Reshaping a nanobody against a cupin domain

The nanobody covered a surface of strands, loops and short helices on a cupin type-2 domain-containing protein from Actinomycetota, mixing greasy side chains with histidines and exposed backbone. Every structure and change in binding described here was computed by a predictive model, and none was measured.

Target sequence: MTDSGPWTVRNLREIDDAAAGHGFGEIQEARFASKELEATRTGLSLQRIKPDRSSAFAHRHREAEEIYVVLSGSGHAHLDGETIELRPLDALRVAPAVVRSFAAGPDGLELLALGAAHPGDAELIPPAG

Starting nanobody: QVQLQESGGGSVQAGGSLKLSCAASGRSISDYAVGWFRQAPGQDREFVATIFKDGGTNYADSVKGRFTISRDNAKNTGYLQMNSLKPEDTAVYYCAALRLSYRGTPELIAYWGQGTQVTVSS

Backbone model:
């Protein structure tokens, strides 16, 4: 980025929710920070699954490992057919090929998602049933 | 970039059927998931159904068992068969070509059609 300085600070809650713009606002919020931070090598998003709802899509990668950190609430991850319970400050590493999606408990589930940038790396998958 | 045009909308009585088409040009639809969404007056756009590149499908609860999404990659076209239509199905229906853009975390990218009106009378 020839026009970015050596650092950028943004408040993640002040980033627009992309999920509402794509018709998924009743289920989740998704705030993609990479553009706002002008990040080129690291991705970051703040995601929230609303109370008692599940992700509209699952996905997987070819190259990128992703880490998720639970900020608040409760729920579980579906990882290639396995269910893993999640609580605040759980950190979850997901290898690239694992199909992942999330479901929230009664208080919702708020996550940070982090990963290395790999253009064209991700694939949409039907969510776990 | 992919361009989409819906067709097949119209008026029908409750209990009737319609089949919507989503013709793609500019790019092959085979590179995308295909989605259908709808928007009734005064409401936010609502998810209806998605068919993924591998043929898997996902439906909104309100349409399960009544609507069937399909695709024909050779004709570069997606479809939504709508059966047992109800007045609450009245909306403008949009198709979308969906892919992930990845910049560290996946971001959903949607290319929208112009919309087609579906009206279901009592």
């Amino acid at each position: 980025m020839t026009d970015s300085g050596p650092w950028t600070v943004r408040n993640l809650r002040e980033i627009d929710d992309a999920a509402a713009g794509h018709g998924f606002g009743e289920i989740q919020e998704a705030r993609f920070a990479s553009k706002e931070l002008e990040a080129t090598r690291t991705g970051l998003s703040l995601q929230r699954i609303k109370p008692d709802r599940s992700s509209a899509f699952a996905h997987r990668h070819r190259e990128a490992e992703e880490i998720y950190v639970v900020l608040s609430g409760s729920g579980h991850a579906h990882l290639d057919g396995e269910t893993i319970e999640l609580r605040p400050l759980d950190a979850l590493r997901v290898a690239p090929a694992v199909v992942r999606s999330f479901a929230a408990g009664p208080d919702g589930l708020e996550l940070l998602a982090l990963g290395a940038a790999h253009p064209g790396d991700a694939e949409l998958i039907p969510p776990a049933g | 970039q992919v361009q989409l045009q819906e067709s097949g909308g119209g008026s029908v009585q409750a209990g009737g059927s319609l089949k919507l088409s989503c013709a793609a040009s500019g790019r092959s639809i085979s590179d995308y998931a295909v989605g259908w969404f709808r928007q009734a007056p005064g409401q936010d756009r609502e998810f209806v159904a998605t068919i993924f590149k591998d043929g898997g499908t996902n439906y909104a609860d309100s349409v399960k068992g009544r609507f069937t999404i399909s695709r024909d990659n050779a004709k570069n076209t997606g479809y939504l068969q709508m059966n047992s239509l109800k007045p609450e199905d009245t909306a403008v229906y949009y198709c979308a070509a969906l892919r992930l853009s990845y910049r560290g975390t996946p971001e959903l990218i949607a290319y929208w059609g112009q919309g087609t009106q579906v009206t279901v009378s009592s």

Residues are numbered sequentially along each chain, without an antibody scheme. Each round altered the best design so far, called the parent.

Round 1 changed leucine 100 to threonine in CDR3, the binder's third binding loop. The leucine had rested against target Ala122, Glu123 and Leu124. Variant and parent were predicted to be about equivalent, so the parent stayed. Thr100 lost Glu123 but hydrogen-bonded to the Ala122 backbone, perhaps an even trade.

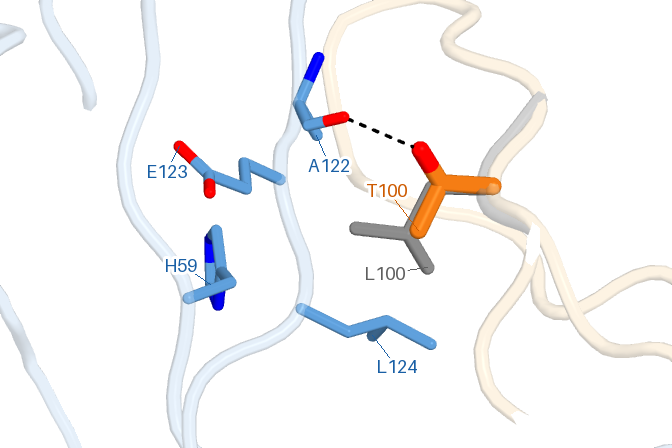
Leucine 100 (gray) to threonine (orange), with target His59, Ala122, Glu123 and Leu124 in blue. The close-ups each come from a single predicted structure, whose polar contacts are dashed; the discussion ignores those that don't recur across predictions.

Round 2 changed alanine 110 to glutamine in CDR3, where alanine had only grazed target His22. The model suggested that this greatly enhanced recognition, and the variant became the parent. Gln110 lay against His22 and hydrogen-bonded to its backbone, while binder Leu108 gained contact with target Phe57. The longer side chain probably bridged a gap that alanine could not.

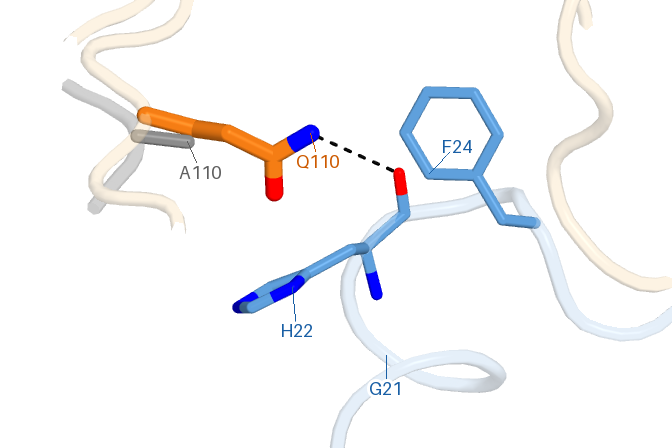
Alanine 110 to glutamine, with target Gly21, His22 and Phe24.

Round 3 changed leucine 100 to isoleucine. The leucine now touched target Phe57 and His59 as well as Ala122 through Leu124. The predicted grip loosened sharply. Ile100 lost Phe57, and binder Leu108 let go of target His22, although binder Arg45 and Trp112 gained contacts. Branching near the backbone seemed an incomplete explanation, since threonine shares that feature and had been tolerated.

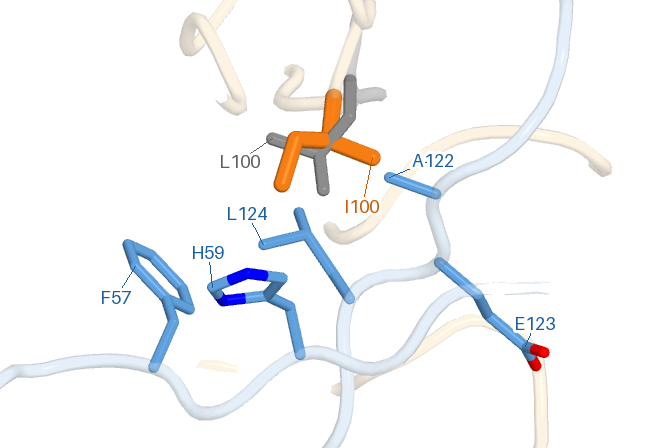
Leucine 100 to isoleucine, with target Phe57, His59 and Ala122 through Leu124.

Round 4 combined leucine 98 to arginine with arginine 99 to leucine. Both CDR3 residues had brushed target Leu124. Against the parent, the pair was predicted to be far worse. The model could not place the binder reliably, leaving no new contacts to interpret. Moving the charge may have disturbed the base of the loop.

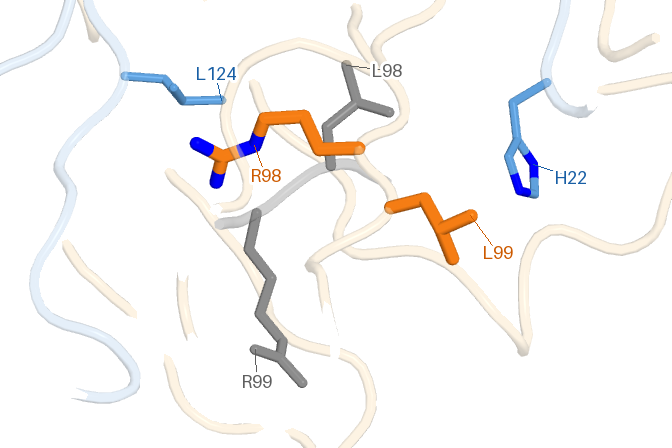
Leucine 98 to arginine and arginine 99 to leucine, with target His22 and Leu124.

Round 5 changed threonine 57 to isoleucine in CDR2 and leucine 108 to phenylalanine in CDR3. The threonine had skimmed target Pro126; the leucine had nestled among target His22, Phe24, Phe57 and Leu124, its backbone bonded to His22. Modelling suggested severely hindered recognition and gave no dependable arrangement. A rigid ring may have crowded the leucine's niche, though neither replacement was tested alone.

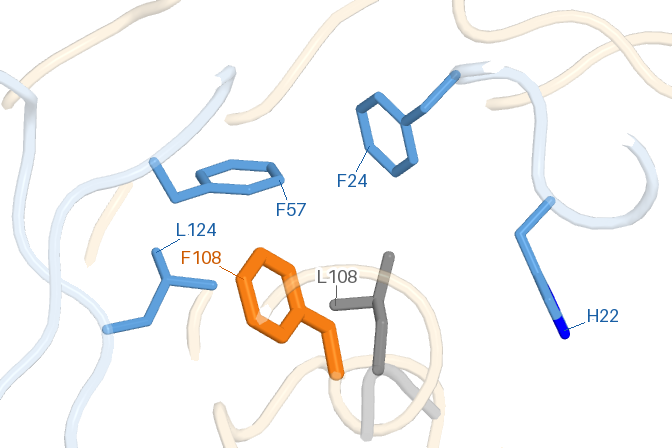
Leucine 108 to phenylalanine, with target His22, Phe24, Phe57 and Leu124.

Round 6 changed tyrosine 102 to asparagine and arginine 103 to histidine in CDR3. In this parent, the tyrosine only grazed target His118, Pro119 and Gly120, and the arginine sat near the similarly charged target Lys35. The computed grip tightened, and both replacements were carried forward.

Asn102 hydrogen-bonded to target His61 and Asp121 and paired backbones with His118, while His103 made only glancing contacts. Binder Thr105 gained a hydrogen bond to target Ser45, and binder Pro106 reached target Ala122. Better polar pairing, relief of charge repulsion, or both could have helped.

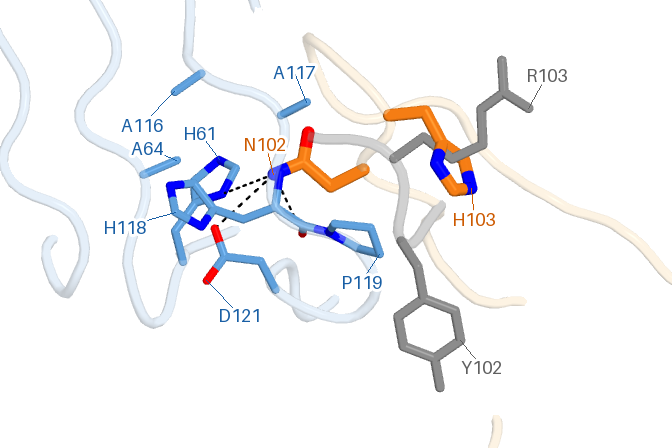
Tyrosine 102 to asparagine and arginine 103 to histidine, the old binder overlaid on the new pose, with target His61, His118, Pro119 and Asp121.

Round 7 changed leucine 98 to lysine, where the leucine had only light contact with target Leu124. The variant was predicted to be far worse than the parent, and its placement was uncertain. Together with round 4, this suggested that position 98 tolerated positive charge poorly, perhaps because a nonpolar side chain there supported the loop.

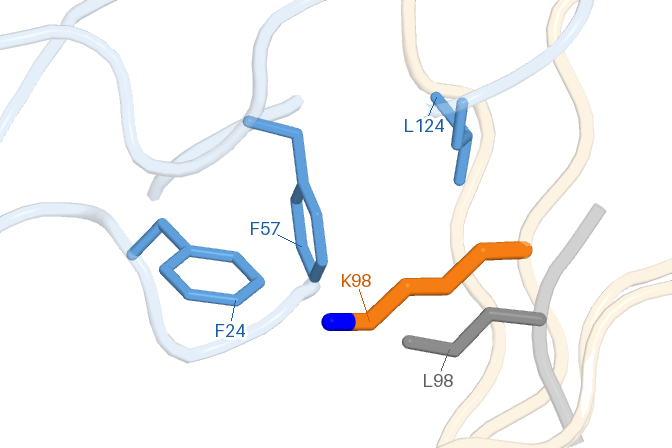
Leucine 98 to lysine, with target Phe24, Phe57 and Leu124.

Round 8 changed asparagine 102 to tyrosine and histidine 103 to aspartate. The asparagine had bonded to target His61, His118 and Asp121; the histidine had brushed target Ser34, Ala117 and Pro119. The model indicated poorer recognition. Tyr102 leaned on target Pro119 and Gly120 without those bonds, Asp103 scarcely engaged, and binder Leu108 lost target His22. The missing hydrogen bonds were a plausible cause.

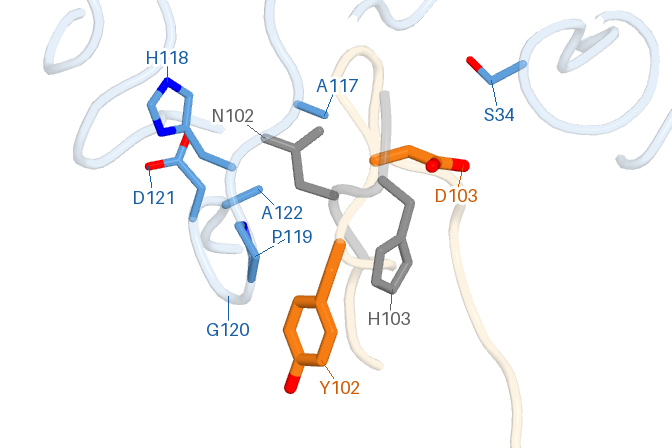
Asparagine 102 to tyrosine and histidine 103 to aspartate, with target Ser34 and Ala117 through Ala122.

Round 9 changed proline 106 to aspartate in CDR3. The proline had sat against target His59, His61 and Ala122. The modelled grip weakened. Asp106 hydrogen-bonded to both histidines but lay near the negatively charged target Glu66, and binder Thr105 lost target Leu44. Repulsion and the loss of proline's rigidity may have outweighed the new bonds.

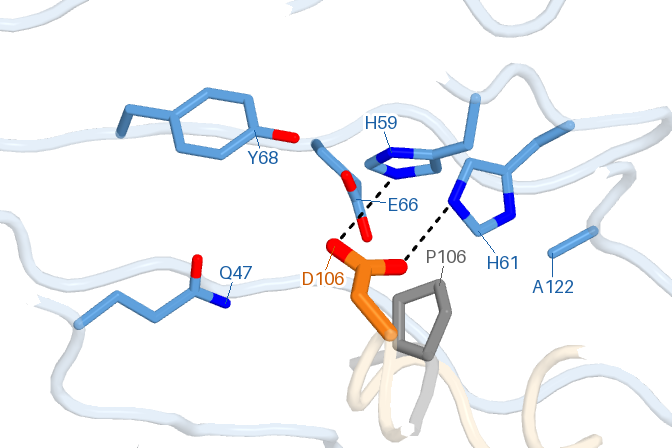
Proline 106 to aspartate, with target His59, His61, Glu66 and Ala122.

Round 10 changed glutamine 110 to threonine, at the residue bonded to the backbone of target His22. The prediction was worse than for the parent. Thr110 still touched His22, as binder Trp112 now did, but bonded to its side chain instead. Threonine was probably too short to reach the backbone.

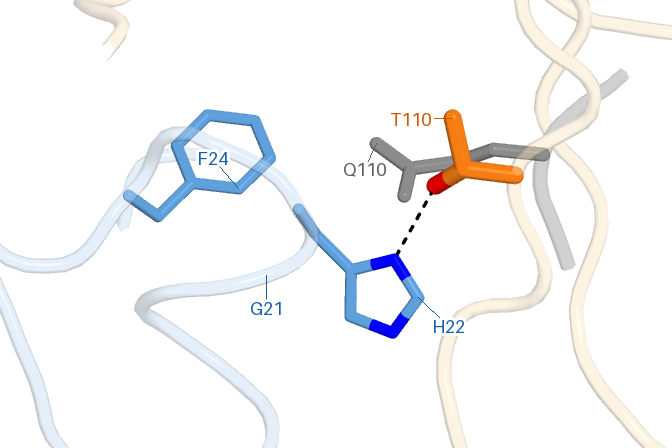
Glutamine 110 to threonine, with target Gly21, His22 and Phe24.

Round 11 changed isoleucine 29 to leucine in CDR1 and leucine 98 to methionine. The former had made no lasting target contact, and the latter had skimmed target Leu124. The model suggested enhanced recognition, and both entered the parent. The contacts at these positions were unchanged and did not explain the gain. Either replacement might have adjusted the nanobody's internal packing.

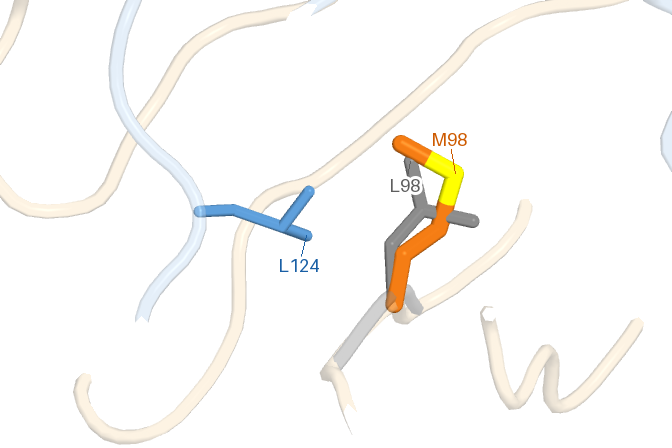
Leucine 98 to methionine, with target Leu124.

Round 12 changed phenylalanine 52 to tyrosine in CDR2 and glycine 104 to glutamine in CDR3. The ring had covered target Phe57 and Leu124 through Pro127, and the glycine backbone had bonded to target Ser34. The predicted hold loosened.

Tyr52 lost Phe57, while Gln104 touched target Ser34 and Gly43 and bonded to the Ala39 backbone. Binder Asn58 and Asn102 lost bonds to the backbones of target Ala56 and Ala116, respectively. Added bulk at either site may have displaced its neighbours.

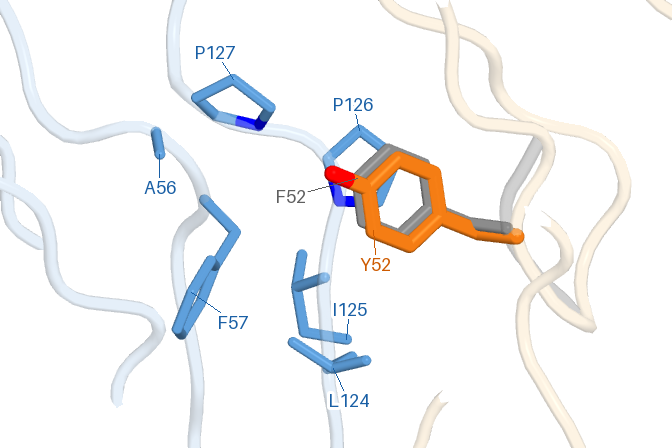
Phenylalanine 52 to tyrosine, with target Ala56, Phe57 and Leu124 through Pro127.

Round 13 changed leucine 108 to serine and glutamine 110 to histidine. Both had bonded to target His22, and the leucine had also met target Phe24, Phe57 and Leu124. The pair was predicted to be far worse than the parent. Ser108 kept only its backbone bond; His110 touched His22 and Phe24 without a hydrogen bond. Both the emptied hydrophobic niche and the missing glutamine bond could have contributed.

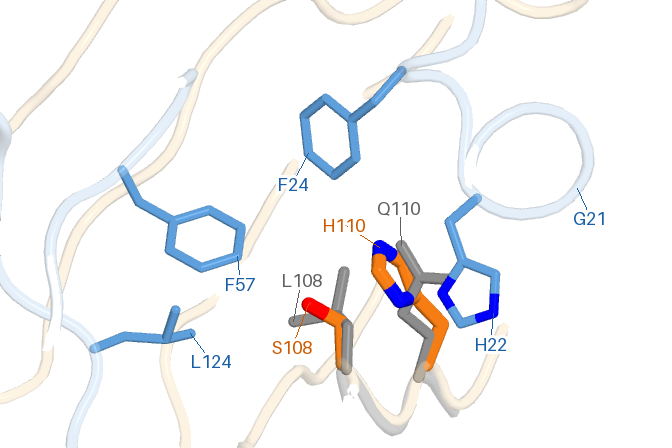
Leucine 108 to serine and glutamine 110 to histidine, with target His22, Phe24, Phe57 and Leu124.

Round 14 changed asparagine 102 to tyrosine alone. The asparagine had bonded to target His61 and Asp121 and the backbones of Ala116 and His118. Modelling suggested that this hindered recognition. Tyr102 spread across the site, reaching target Ala64 and Ala122, but kept only the Ala116 bond. This single replacement implied that well-matched polar groups mattered more here than broad contact.

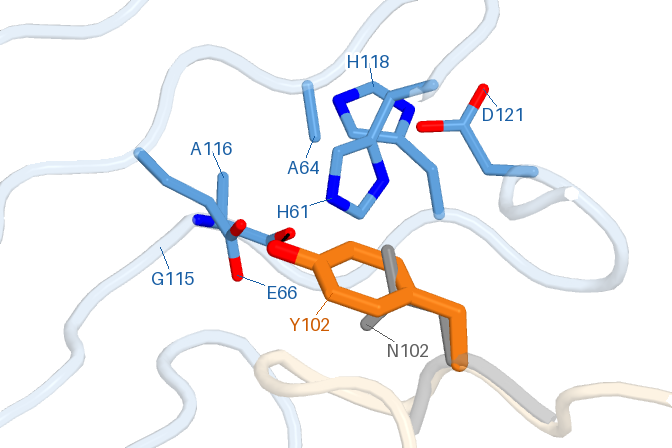
Asparagine 102 to tyrosine, with target His61, Ala64, Ala116, His118 and Asp121.

Round 15 changed proline 106 to asparagine and glutamate 107 to threonine. The proline had touched target His59, His61 and Ala122, and the glutamate had touched target Phe32. The computed grip slackened. Asn106 bonded to both histidines and target Glu66, and Thr107 kept Phe32, but binder Asn102 traded much of its bonding network for contacts with target Pro119 and Gly120. Since asparagine brought no repulsion, lost rigidity was a plausible link to round 9, though Thr107 could have contributed.

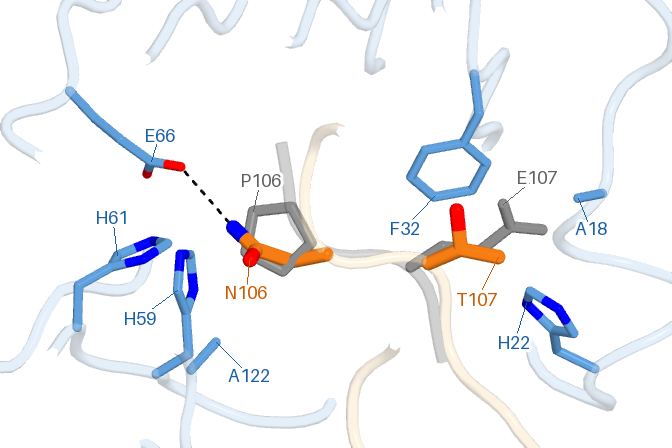
Proline 106 to asparagine and glutamate 107 to threonine, with target Phe32, His59, His61 and Glu66.

Round 16 changed phenylalanine 52 to serine and proline 106 to histidine. The phenylalanine had lain over target Phe57 and Leu124 through Pro127, and the proline against target His59, His61 and Ala122. The prediction fell far below the parent's, with no trustworthy arrangement. Removing an aromatic surface, enlarging the residue at 106, or both may have been responsible.

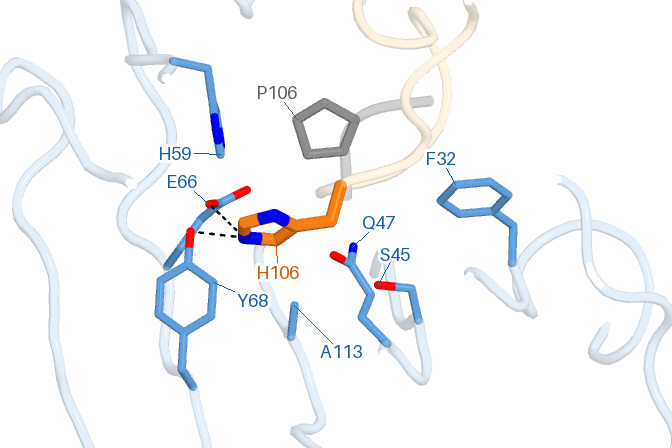
Proline 106 to histidine, with target Phe32, Ser45, His59 and Glu66.

The best design came from round 11 and was predicted to bind far better than the start. It carried the replacements Leu29, Met98, Asn102, His103 and Gln110.

Final nanobody: QVQLQESGGGSVQAGGSLKLSCAASGRSLSDYAVGWFRQAPGQDREFVATIFKDGGTNYADSVKGRFTISRDNAKNTGYLQMNSLKPEDTAVYYCAAMRLSNHGTPELIQYWGQGTQVTVSS

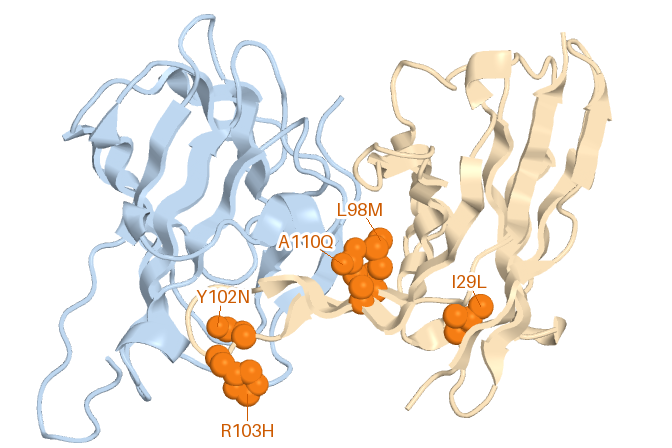
The final complex, with the target pale blue, the binder pale orange and side chains differing from the start as orange spheres.

The predictions favored a binder whose Phe52, Leu100 and Leu108 gathered around target Leu124, with Phe52 and Leu108 also meeting target Phe57. Beside this nonpolar patch they favored amides of suitable length: binder Gln110 reaching the backbone of target His22, and binder Asn102 bonding among target His61, Ala116, His118 and Asp121. They also preferred proline at binder position 106 and an uncharged, greasy residue at 98.

The replacements to avoid in the binder, by these predictions, were positive charge at 98, isoleucine at 100, tyrosine at 102, aspartate at 106 and threonine at 110. Paired replacements cautioned, less directly, against other polar residues at 106 and against resizing 52, 104 or 108. Extra hydrogen bonds were not enough when they came at the expense of the loop's existing fit.